# Substitutions in a nanobody against a wasp PDGF-family protein

The target is a platelet-derived growth factor (PDGF) family profile domain-containing protein from Vespidae.

Target sequence: MRYLRLLILIALSLSNAAPSMTTDDKVHHRLPRRIPYSRTTTIETWRKFPCREPQPRAYILPDLMQSFYQNLGKSVNFPIYIVLKRCDMHSGCCTTSNKSCTPVDSEIYYEDIEIEIYSLKTNNTRKEWIRVEQHGKCACAVTTAEERHHSKKRKPNIVIL

Starting nanobody, numbered sequentially along the chain: QVQLVESGGGLVQAGGSLRLSCAASESTSSSSDRGWFRQAPGPEREFVATIFAKDGSTYYRNSVKGRFTISRDNAKNTVYLQMNNMKPEDTAVYYCAAFKTTKSGSGRYYVYWGQGTQVTVSS

All structures and changes in binding described here come from computation, not experiment.

## D33E, R108F and Y109A

In the starting design, our first baseline, D33 in CDR1 forms a salt bridge with target R131, and R108 in CDR3 lies against target Y109 and E111. Binder Y109 pairs its backbone with target Y110 and hydrogen-bonds to target D112 and R131.

With D33E, R108F and Y109A, the binder is predicted to bind far less avidly. No reliable binding geometry emerges. Losing the well-connected tyrosine is a plausible cause, though the three effects cannot be separated.

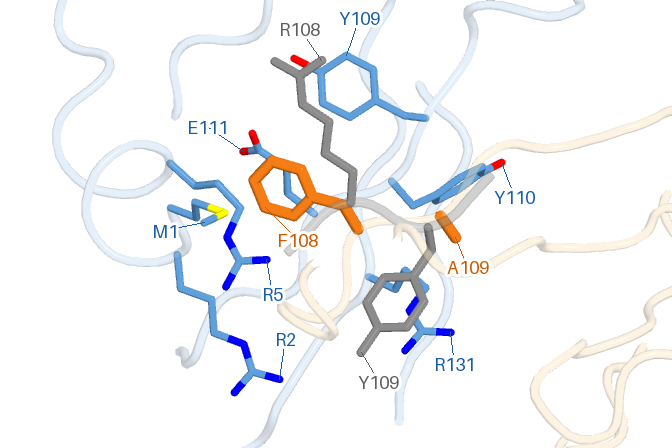
R108F and Y109A near target Y109, Y110, E111 and R131, with old side chains gray, new ones orange and target residues blue. The close-ups each come from a single predicted structure, whose polar contacts are dashed; the text counts only contacts that most of the models share.

## D33E, Y59L and R108L

This candidate again alters the partners of target R131 and E111. It also replaces Y59 in CDR2, which rests against target I160 and L161 and hydrogen-bonds to the latter's backbone.

In the model, the trio appears to impair binding severely. The binder's placement is uncertain even though its Y109 is intact, so at least one of these other positions probably matters too.

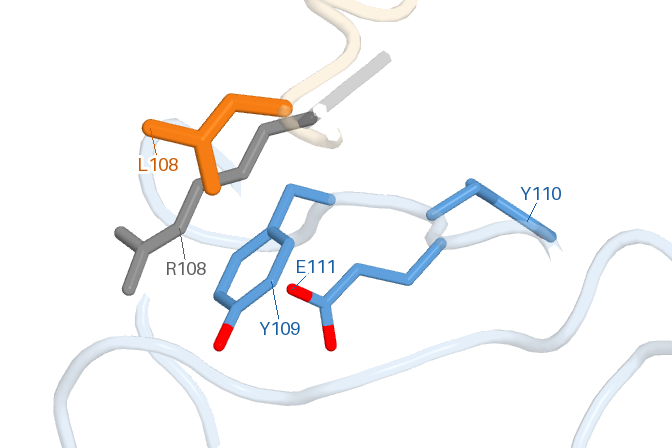
R108L, superimposed on the baseline complex, beside target Y109, Y110 and E111.

## G107N

G107 in CDR3 only grazes target Y110 and E111. Against the target, G107N makes for an essentially unchanged binder in the prediction.

The asparagine pairs backbone to backbone with target D112 and also hydrogen-bonds to that residue's main chain. These bonds may only repay the cost of displacing water. The baseline stays.

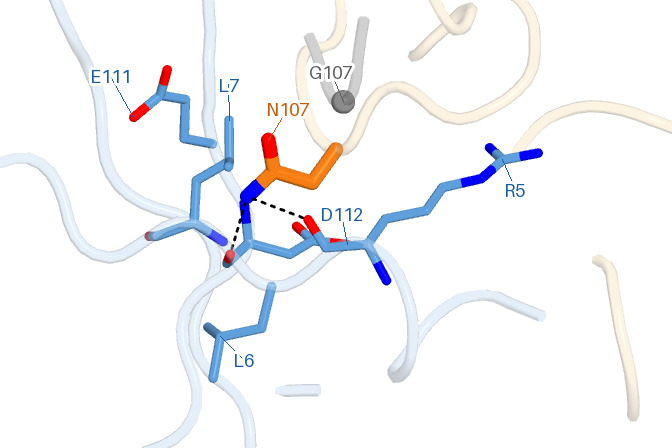
G107N near target E111 and D112, with the old binder superimposed on the new complex.

## Y109D

Here binder Y109, which contacts target Y110, D112 and R131, is changed alone. Carrying Y109D, the binder is expected to attach much less firmly.

There is no dependable structure to inspect. Aspartate removes the ring and would put a negative charge near target D112, and either could unsettle the pairing between CDR3 and this strand.

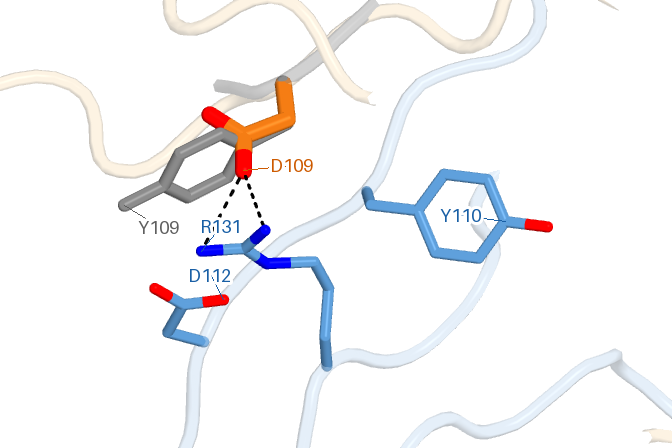
Y109D beside target Y110, D112 and R131.

## D33W, T50M and F99D

Binder D33 pairs with target R131, T50 in CDR2 touches target V159, and F99 in CDR3 sits against target Y110, R131 and V159. What is modeled here is the replacement of all three, and it appears to impair binding greatly.

The complex is poorly defined. The candidate gives up a salt bridge, adds bulk and puts a charge in an aromatic ring's place, and any of these could be responsible.

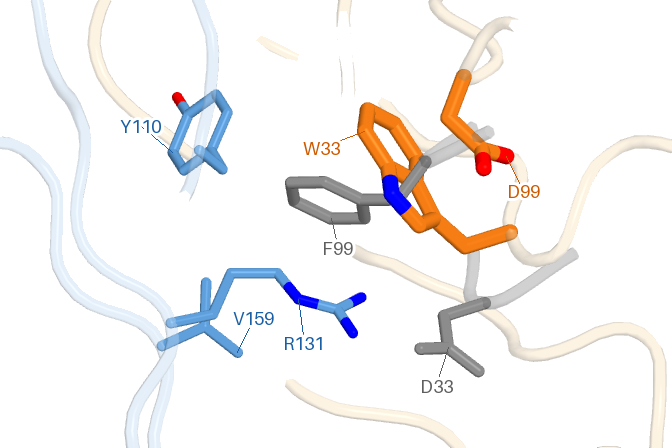
F99D and D33W with target Y110, R131 and V159.

## S104G

S104 in CDR3 has no persistent contact with the target. With S104G, the prediction is that the binder may well bind just as before.

Glycine makes no lasting contact either, suggesting that this side chain contributes little. The baseline keeps its serine.

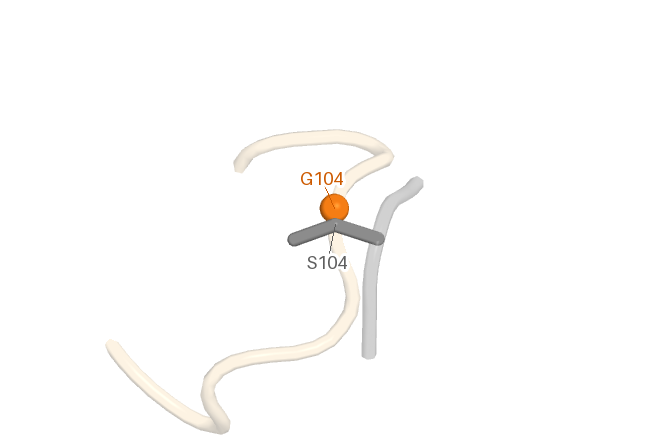
S104G, with no target residue near enough to show.

## R108H

Binder R108 lies along target Y109 and E111. On its own, R108H appears to cause a large loss of predicted binding.

The binder can no longer be placed with confidence. Histidine is shorter and mostly neutral, so a long, positive side chain probably suits this aromatic and acidic patch better.

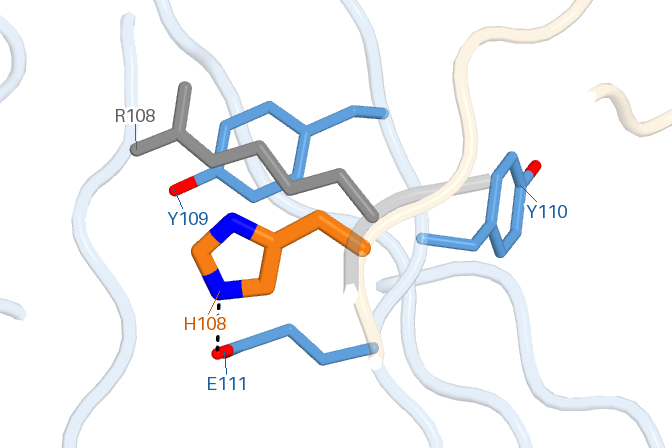
R108H beside target Y109, Y110 and E111.

## F52G

F52 in CDR2 leans on L161, the target's last residue. F52G makes for a binder of about the same computed strength.

Glycine has no steady contact there, so the ring apparently brings little net benefit. The substitution is not retained.

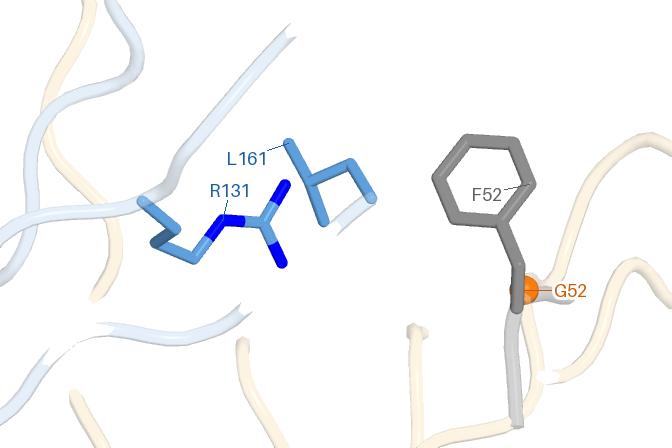
F52G near target R131 and L161.

## Y59L, G107M and V111F

Binder Y59 contacts target I160 and L161, G107 brushes target Y110 and E111, and V111 in CDR3 sits against target Y110. Carrying Y59L, G107M and V111F, the binder is predicted to attach far less firmly.

No trustworthy arrangement results. Loss of the tyrosine's contacts or crowding in CDR3 could explain it, but neither is tested alone.

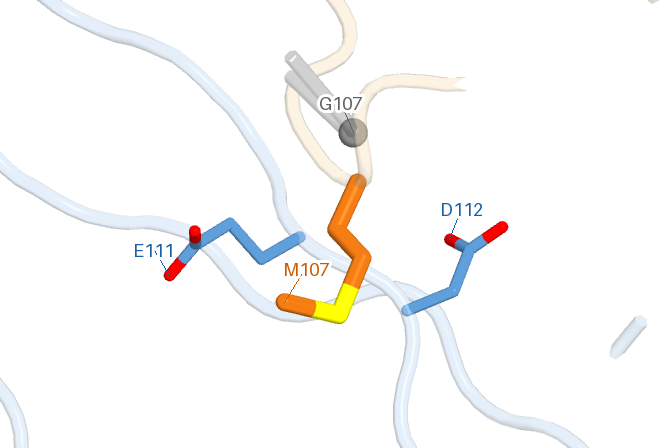
G107M beside target E111 and D112.

## S29V, G107N and Y110K

S29 in CDR1 has no regular partner, G107 lightly touches target Y110 and E111, and binder Y110 in CDR3 rests on target Y109. Modeled together, S29V, G107N and Y110K appear to enhance binding, and this candidate becomes the baseline.

V29 still makes no steady contact, N107 again bonds to the main chain of target D112, and K110 hydrogen-bonds to the backbone of target S106. Since G107N alone is neutral, the gain presumably needs at least one of its companions.

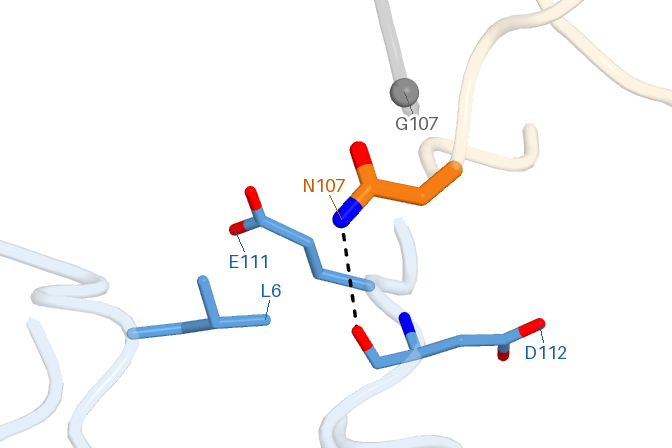
G107N with target L6, E111 and D112.

## T50D, F99M and N107Y

Binder T50 and F99 share target V159, F99 also meets target Y110 and R131, and N107 holds the backbone of target D112. With T50D, F99M and N107Y, the binder is expected to bind less avidly, so the baseline stands.

D50 loses contact, M99 only skims target R131, and Y107 scarcely reaches target Y110 and E111. The whole binder shifts, breaking the D33 salt bridge and the framework contacts of F37 and E44 with target N157 and K155. New contacts, including binder F47 with target L161, apparently fail to compensate.

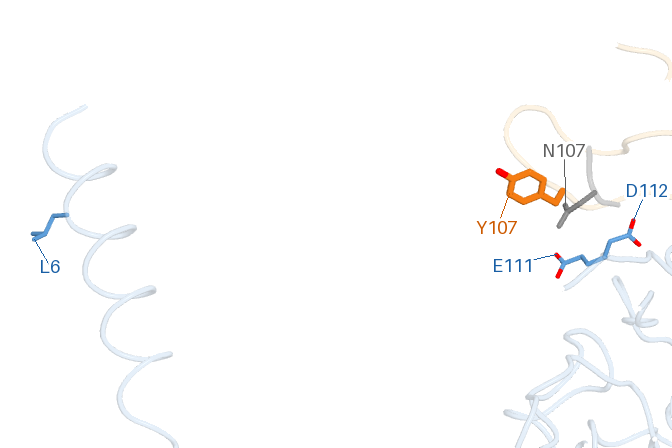
N107Y with target L6, E111 and D112.

## F52Y, Y59M and V111M

Binder F52 and Y59 both meet target L161, Y59 also meets target I160, and V111 touches target Y110. F52Y, Y59M and V111M appear to impair modeled binding and are not kept.

M111 preserves its contact, but Y52 disengages and M59 retains only target I160. The loosened hold on target L161, including the lost hydrogen bond, is a likely reason.

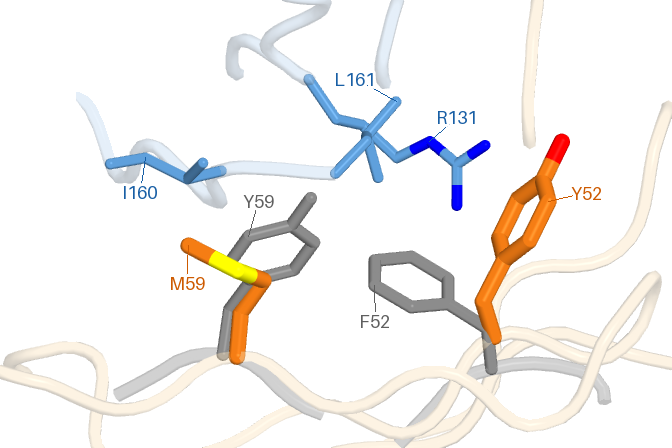
F52Y and Y59M near target R131, I160 and L161.

## F52L

Binder F52, still against target L161, now becomes leucine. F52L makes for a better predicted binder and joins the baseline.

L52 has only a glancing contact with target L161, and binder K110 loses its bond to target S106, so the contacts do not explain the gain. Given that glycine was neutral in the starting design, a medium-sized side chain may simply fit more comfortably than the ring.

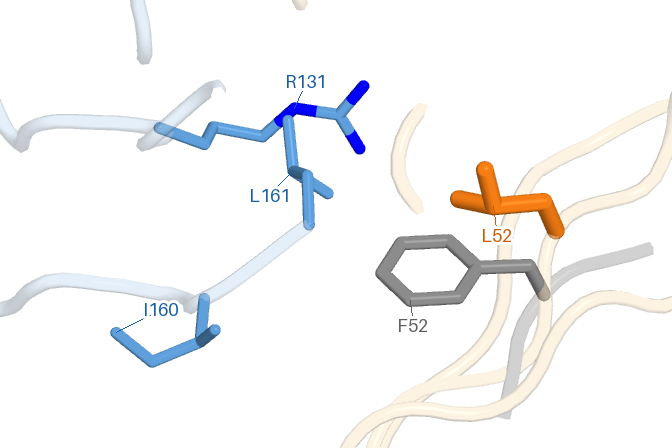
F52L near target R131, I160 and L161.

## S32A, T102I and R108K

Neither S32 in CDR1 nor T102 in CDR3 consistently touches the target. Binder R108 lies against target Y109 and E111, and in this baseline forms a salt bridge with the latter. Carrying S32A, T102I and R108K, the binder is predicted to attach more firmly, and all three are carried forward.

K108 keeps both neighbors without the salt bridge, I102 just reaches target Y109, and A32 stays out of contact. That bridge therefore seems dispensable, but the source of the gain is unclear.

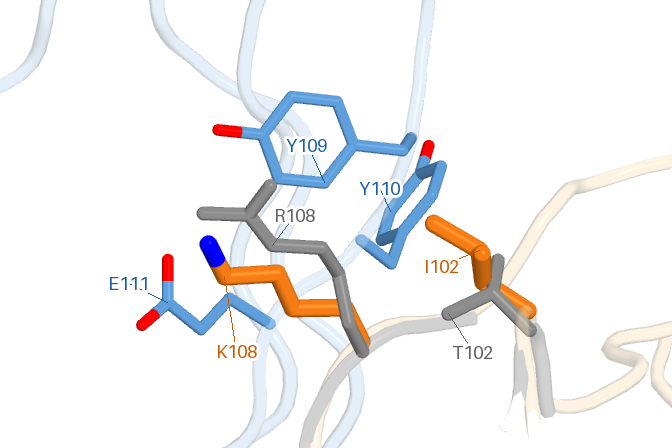
R108K and T102I beside target Y109, Y110 and E111.

## T50S, L52V and K108I

Binder T50 touches target V159, L52 grazes target L161, and K108 runs along target Y109 and E111. What is modeled is T50S with L52V and K108I, and the combination appears to impair binding, leaving the baseline as it is.

S50 trades its packing for a hydrogen bond to the backbone of target I160, V52 loses contact, and I108 keeps the same neighbors. Thinner packing on the target's C-terminal end or loss of positive charge near target E111 could account for the decline.

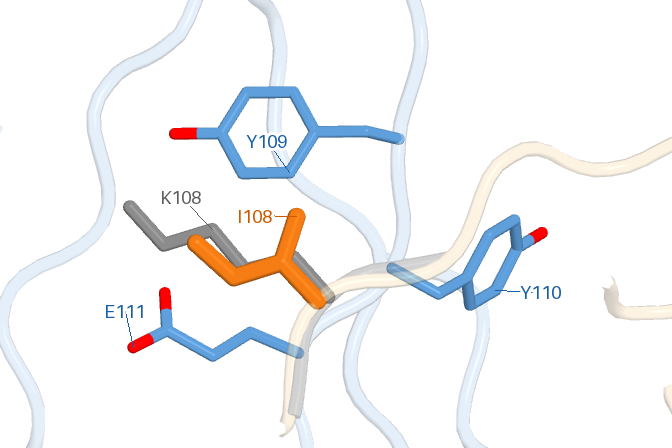
K108I beside target Y109, Y110 and E111.

## The design with S29V, S32A, F52L, T102I, G107N, R108K and Y110K

The best design overall carries these seven substitutions. It is predicted to bind far better than the start, with a confidently modeled interface.

Final sequence: QVQLVESGGGLVQAGGSLRLSCAASESTVSSADRGWFRQAPGPEREFVATILAKDGSTYYRNSVKGRFTISRDNAKNTVYLQMNNMKPEDTAVYYCAAFKTIKSGSNKYKVYWGQGTQVTVSS

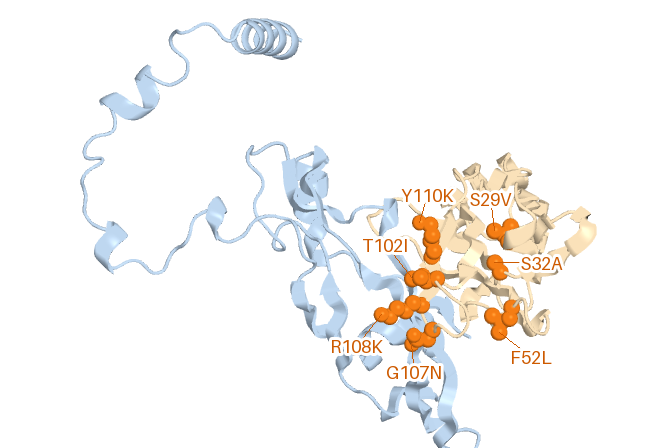
The final complex, with the target pale blue, the binder pale orange and the substituted side chains as orange spheres.

## What this target wants from a binder

The predictions favor a CDR3 that pairs with the target strand from Y109 to D112. Binder Y109 is central, combining an aromatic ring with hydrogen bonds to target D112 and R131. Binder position 108 favors a long, positive side chain, lysine or arginine. N107 extends the backbone pairing, though without a gain by itself.

The best model also keeps binder D33 paired with target R131, and the hydrophobic F99 and V111 against target Y110. Binder F37, F47, T50 and Y59 offer largely nonpolar surfaces to the target's end, from N157 to L161. None of these is varied alone, so their individual roles are less certain. At binder position 52, leucine is favored over phenylalanine.

The predictions argue most directly against aspartate at binder position 109 and histidine at 108. They also disfavor every tested combination that replaces binder D33, T50, Y59, F99 or V111.